Nanobody variants against SlyD

The target is the FKBP-type peptidyl-prolyl cis-trans isomerase SlyD from Syntrophobacteraceae.

Target sequence: MKQVKECMKVTIDFTVKTTTKHGEVQQSPPATSTFVYGVDVQYPSVEAALMNKKVGDRVQVYVPPEEIFGPHDPELVRELPRSDYKEERLRVGKVYREMRNRSLVEFLVLELGEDVIVADFNHPNAGASAEFDIVIRDIREASKEEMRPSCERGGTVSSSATAPDGLCESNV

Starting nanobody sequence: QLQLVESGGGLVQAGGSMRLSCAASGSISGYWTGWHRQAPGKQRELVAAIYPLMPFQDDSVKGRFTISRDNTKNTVYLQMNSLKVEDTAVYYCARLDSYSDDPDYWGQGTQVTVSS

All structures and binding effects here are model predictions, and experiments might show something different.

Mutant 1. M54S, in CDR2, is predicted to weaken binding greatly relative to the starting design, the first baseline. Met54 lies against the target's Val16, Ile68 and Phe69, whereas the mutant has no reliable pose. Serine is probably too short and polar for this hydrophobic patch.

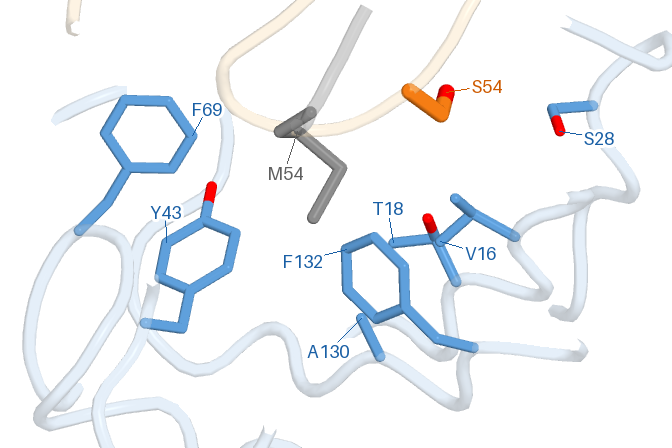
M54S near target Val16 and Phe69, with the old side chain gray, the new one orange and target residues blue. These views use one predicted model apiece and draw its polar contacts as dashes; the text follows the consensus of the predictions, so the two can differ.

Mutant 2. With Y51I and L53I in CDR2, predicted affinity falls. Position 51 loses its backbone hydrogen bond to target Tyr43. Leu53 occupies a target pocket formed by Ile12, Phe14, Gln42, Tyr43, Val46 and Phe132, but in the shifted pose Ile53 meets target Ile68 and Phe69 instead. Branching near the backbone may fit that pocket poorly, though neither change is isolated.

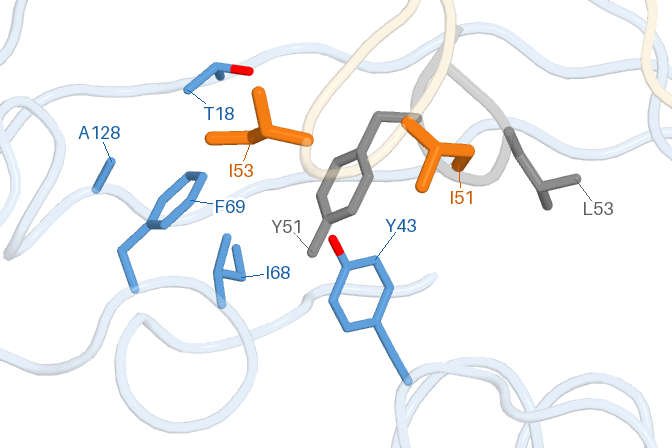
L53I and Y51I near target Tyr43, Ile68 and Phe69, with the old binder laid onto the new pose.

Mutant 3. S29E in CDR1 with L53W is strongly disfavored by the calculation. The binder's Ser29 touches target Asp40 and hydrogen-bonds to the backbone of target Val41; the mutant cannot be placed with confidence. Glutamate could repel Asp40, and tryptophan could overfill the leucine's pocket.

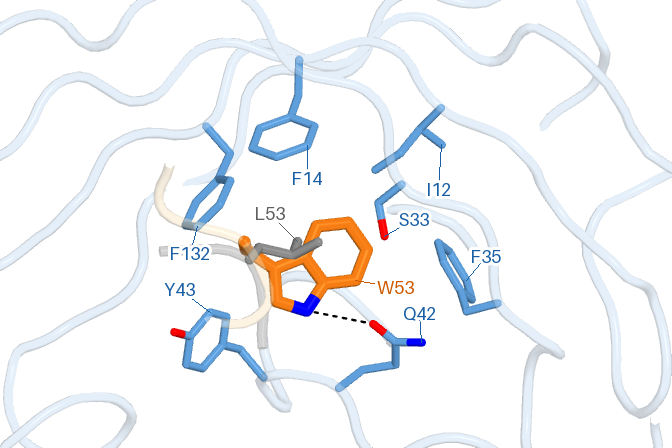
L53W among target Ile12, Phe14, Tyr43 and Phe132.

Mutant 4. P55L makes the nanobody much less likely to bind, by the model. Pro55 in CDR2 rests on target Val16, and no dependable complex emerges with leucine. Since both are nonpolar, proline's compact shape or its restraint on the loop may be what matters.

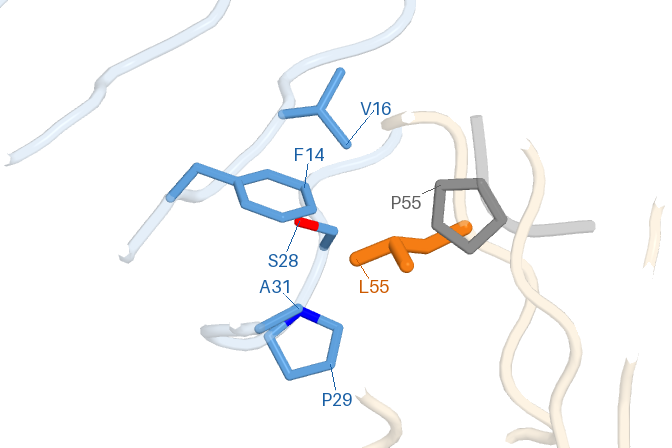
P55L beside target Phe14, Val16 and Ala31.

Mutant 5. S29H with P52I is predicted to strengthen binding. His29 lies against target Asp40 and Val41, where serine reached Val41 through a hydrogen bond to its backbone. Ile52 in CDR2 keeps proline's contacts with target Val41 and Tyr43 and adds Gln42. Fuller coverage of this target loop plausibly helps, through either change or both. This mutant becomes the baseline.

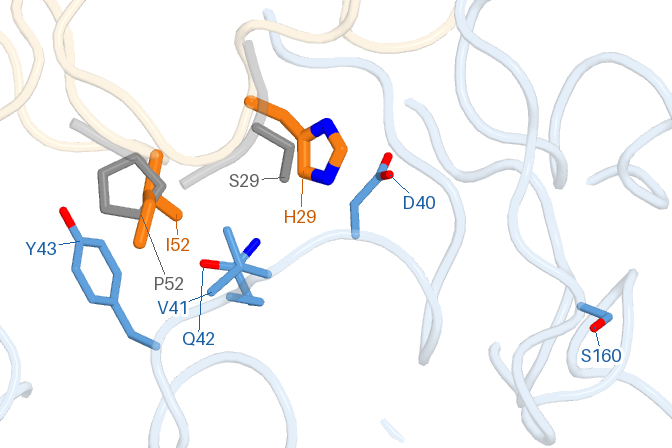
P52I and S29H along target Asp40, Val41, Gln42 and Tyr43.

Mutant 6. Combining H29S and I52T makes predicted affinity fall steeply. Ser29 hydrogen-bonds to the backbone of target Val41 but lacks histidine's packing. Thr52 touches the same residues as isoleucine, yet the pose moves and binder Leu53 loses target Tyr43. Reduced nonpolar surface against the target loop may be responsible.

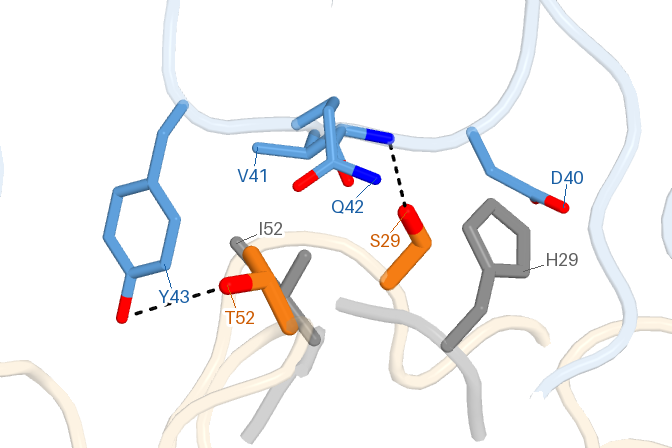
I52T and H29S beside target Asp40, Val41 and Tyr43.

Mutant 7. I52Y with P55W is predicted to be highly deleterious. Ile52 sits against the target's Val41 to Tyr43 loop and Pro55 against its Val16, but the mutant yields no trustworthy pose. Large aromatic rings may crowd these sites, and losing proline may also loosen CDR2.

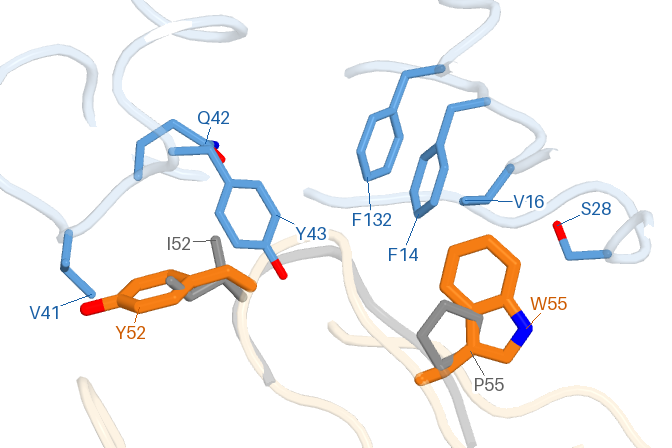
I52Y and P55W laid onto the earlier design's pose, near target Val16, Val41 and Tyr43.

Mutant 8. For L53F with M54F, binding is predicted to weaken sharply. Leu53 fills its pocket, while Met54 covers target Val16, Ile68 and Phe69 and makes a backbone hydrogen bond to target Tyr43. The mutant's placement is uncertain. Adjacent rigid rings may adapt less well than the aliphatic chains they replace.

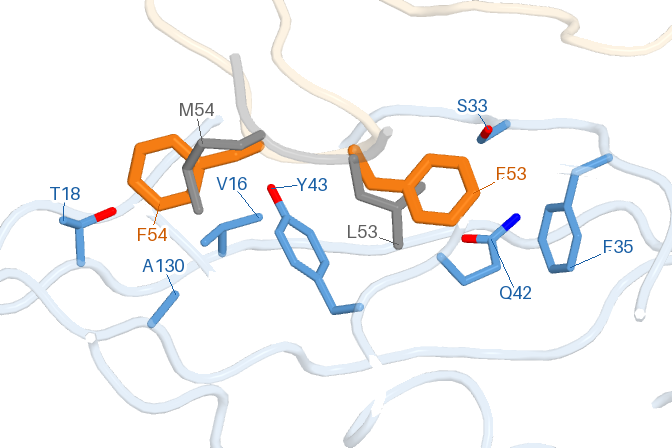
L53F and M54F near target Val16, Phe35 and Tyr43.

Mutant 9. The pair I52T and M54S is heavily disfavored by the calculation. Both changes remove hydrophobic surface, facing target Val41 and Phe69 respectively, and no convincing complex results. Serine at 54 was already costly alone in the starting design, so it may suffice to explain this.

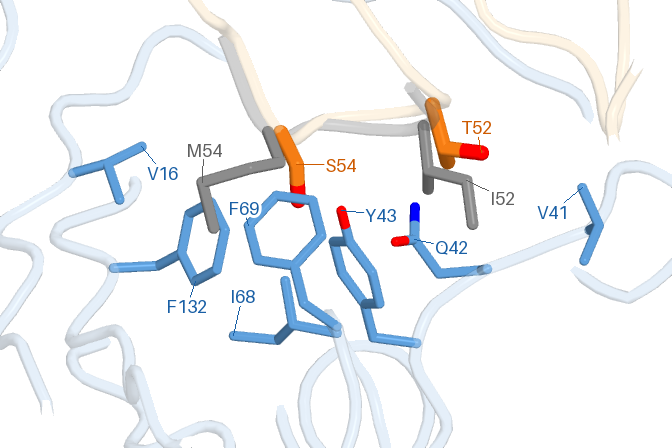
M54S and I52T laid onto the earlier design's pose, near target Val16, Val41 and Phe69.

Mutant 10. L53H with Y99L leaves the nanobody far less likely to bind, by the model. In the baseline, Leu53 sits in its pocket and Tyr99 of CDR3 touches target His123; the mutant has no reliable pose. Burying a polar imidazole is a plausible cost, but the CDR3 change may contribute.

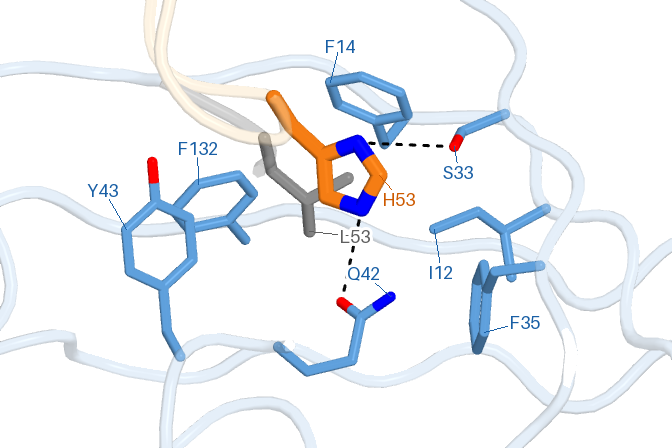
L53H among target Phe14, Tyr43 and Phe132.

Mutant 11. With L53F alone, predicted affinity falls sharply. Phe53 stays in the pocket, gaining target Ser33, Phe35 and a backbone hydrogen bond to Tyr43 while losing Val46. Elsewhere, binder His29 loses target Asp40, and binder Asp70 loses target Thr34. The ring may fit only at the expense of the surrounding interface, despite its added contacts.

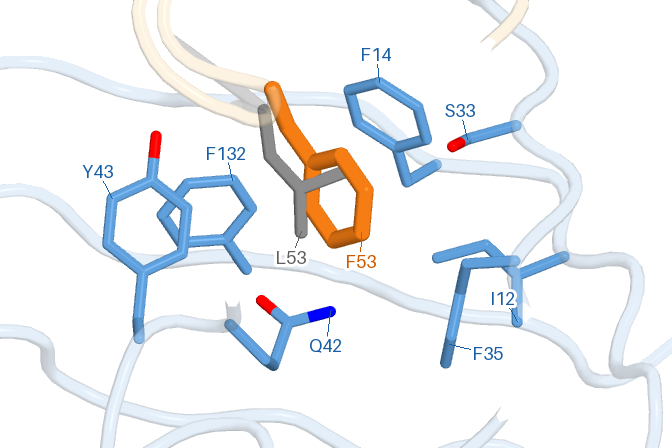
L53F near target Ser33, Phe35, Tyr43 and Phe132.

Mutant 12. G30R in CDR1 with L53F is predicted to be strongly deleterious. Gly30 has no consistent target contact, and the mutant cannot be positioned reliably. Arginine evidently does not compensate for phenylalanine in the pocket, and its own effect is unresolved.

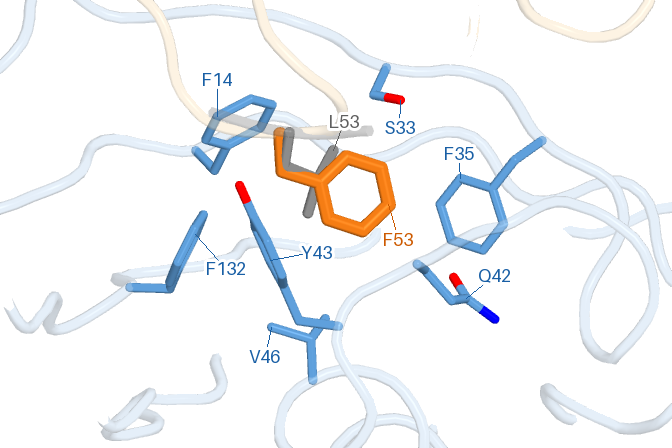
L53F beside target Phe14, Val46 and Phe132.

Mutant 13. Y51H is disfavored by the calculation. His51 retains tyrosine's backbone hydrogen bond to target Tyr43, so the contacts do not explain the loss.

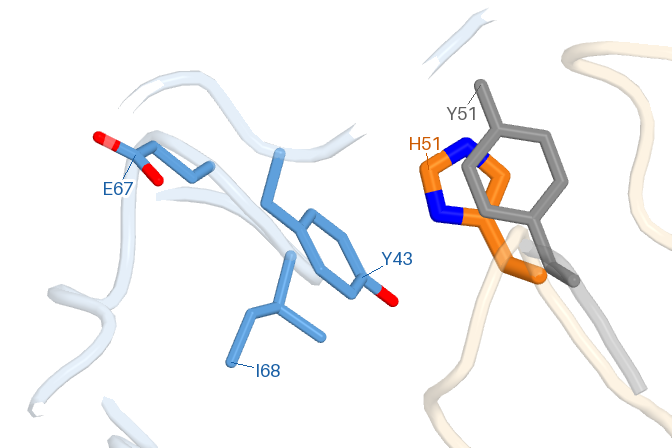
Y51H near target Tyr43, Glu67 and Ile68.

Mutant 14. G26E in CDR1 with L53Y is predicted to weaken binding greatly. Position 26 only grazes the target, at Ser150 before and Arg153 after. Tyr53 hydrogen-bonds to target Gln42 and Tyr43 but loses Ile12 and Val46. The binder shifts, and its Asn71 loses backbone pairing with target Thr34. An oversized residue at 53 again seems the likelier cause.

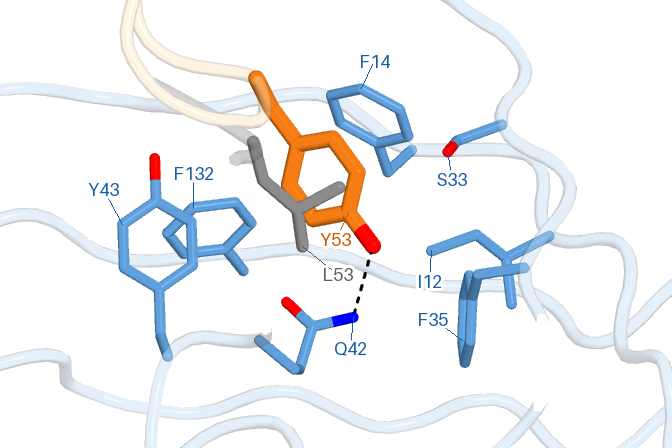
L53Y among target Phe14, Ser33, Gln42 and Tyr43.

Mutant 15. L96G in CDR3 is favored by the calculation. Neither residue makes lasting contact with the target, so the contacts offer no explanation; an indirect effect on loop shape is possible. Gly96 joins His29 and Ile52 in the baseline.

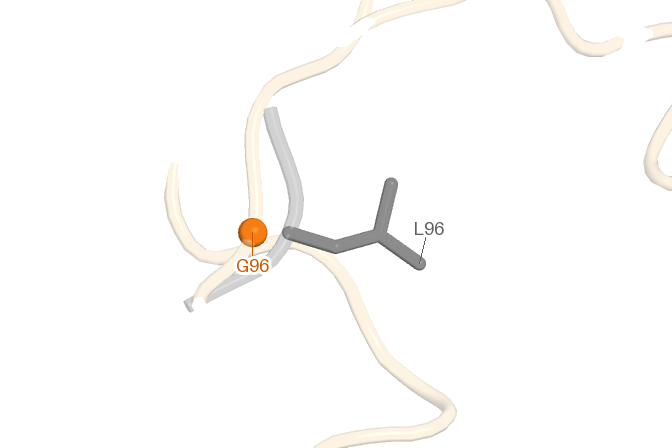
L96G, with the old binder laid onto the new pose and no target residue close enough to draw.

Mutant 16. With Y51M and I52N, predicted affinity rises. Met51 keeps the contact that Tyr51 makes with target Phe69 in this baseline, but not the backbone hydrogen bond to Tyr43. Asn52 touches only target Tyr43, giving up Val41 and Gln42. Binder Asn71 gains target Phe35, while binder His29 and Leu53 lose target Asp40 and Ile12, respectively. These contacts, mostly losses, do not readily explain the gain. Both changes enter the baseline.

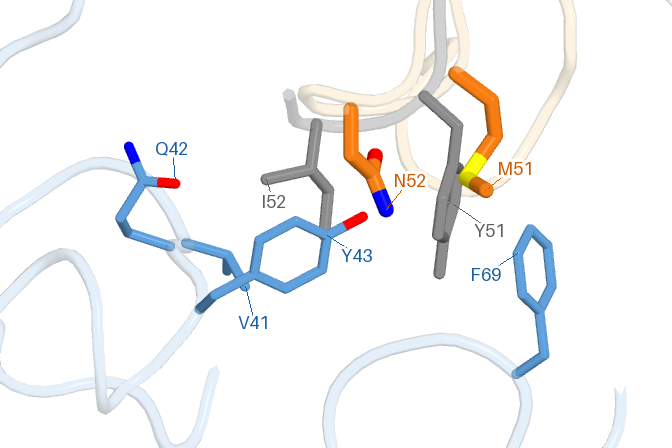
I52N and Y51M near target Val41, Tyr43 and Phe69.

Mutant 17. I50L with L53F is predicted to be deleterious. Either residue at CDR2 position 50 only brushes the target, near Phe14. Phe53 again trades target Val46 for Ser33, and binder Met54 loses target Phe69, although binder His29 regains target Asp40. The ring may be disturbing neighboring packing, and the baseline stands.

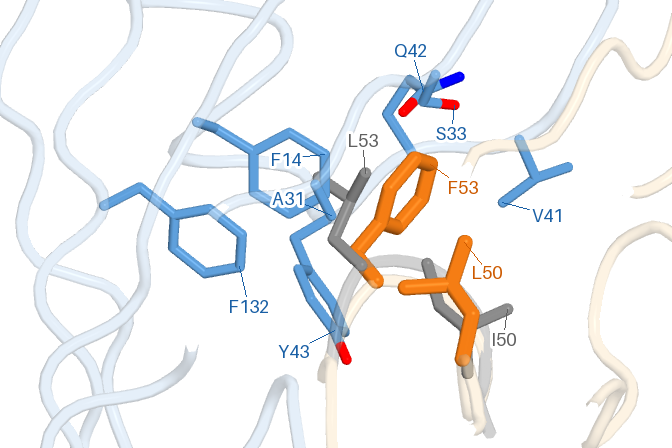
L53F and I50L near target Phe14, Ala31, Ser33 and Phe132.

The best design is mutant 16, which carries S29H, Y51M, P52N and L96G. Its predicted affinity is far above that of the start, and its interface is modelled with confidence.

Final sequence: QLQLVESGGGLVQAGGSMRLSCAASGSIHGYWTGWHRQAPGKQRELVAAIMNLMPFQDDSVKGRFTISRDNTKNTVYLQMNSLKVEDTAVYYCARGDSYSDDPDYWGQGTQVTVSS

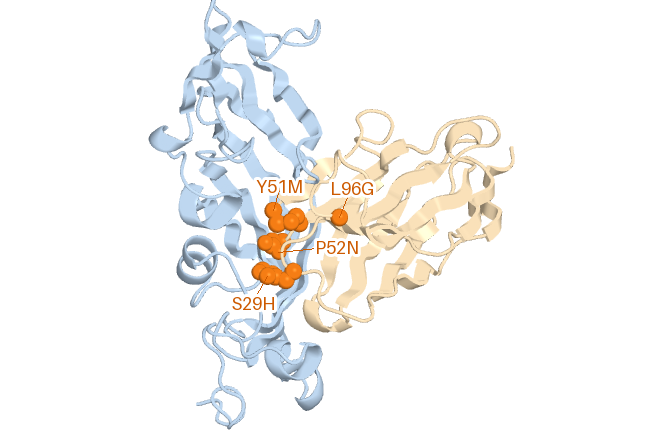
The final complex, with the target pale blue, the binder pale orange and side chains that differ from the start as orange spheres.

The predictions favor an interface centered on the binder's CDR2. They prefer leucine at 53, in the pocket lined by target Phe14, Gln42, Tyr43, Val46 and Phe132; flexible, nonpolar methionine at 54, across target Val16, Ile68 and Phe69; and compact proline at 55. Binder Met51 and Asn52 are favored as a pair, against target Phe69 and Tyr43. His29, favored together with a change at 52, covers target Val41, while Gly96 appears to help indirectly.

Around this core, binder framework residues Ile67, Arg69 and Asn71 pair backbone to backbone with the target strand at Thr32 and Thr34. Binder Trp32 rests on target Phe69, and binder Asp101 forms a salt bridge with target Arg97. None of these positions is varied here.

The calculation argues against aromatic residues at 53, serine at 54, larger replacements for proline at 55 and histidine at 51. It appears to reward a close fit in the hydrophobic pocket more than extra bulk or added hydrogen bonds.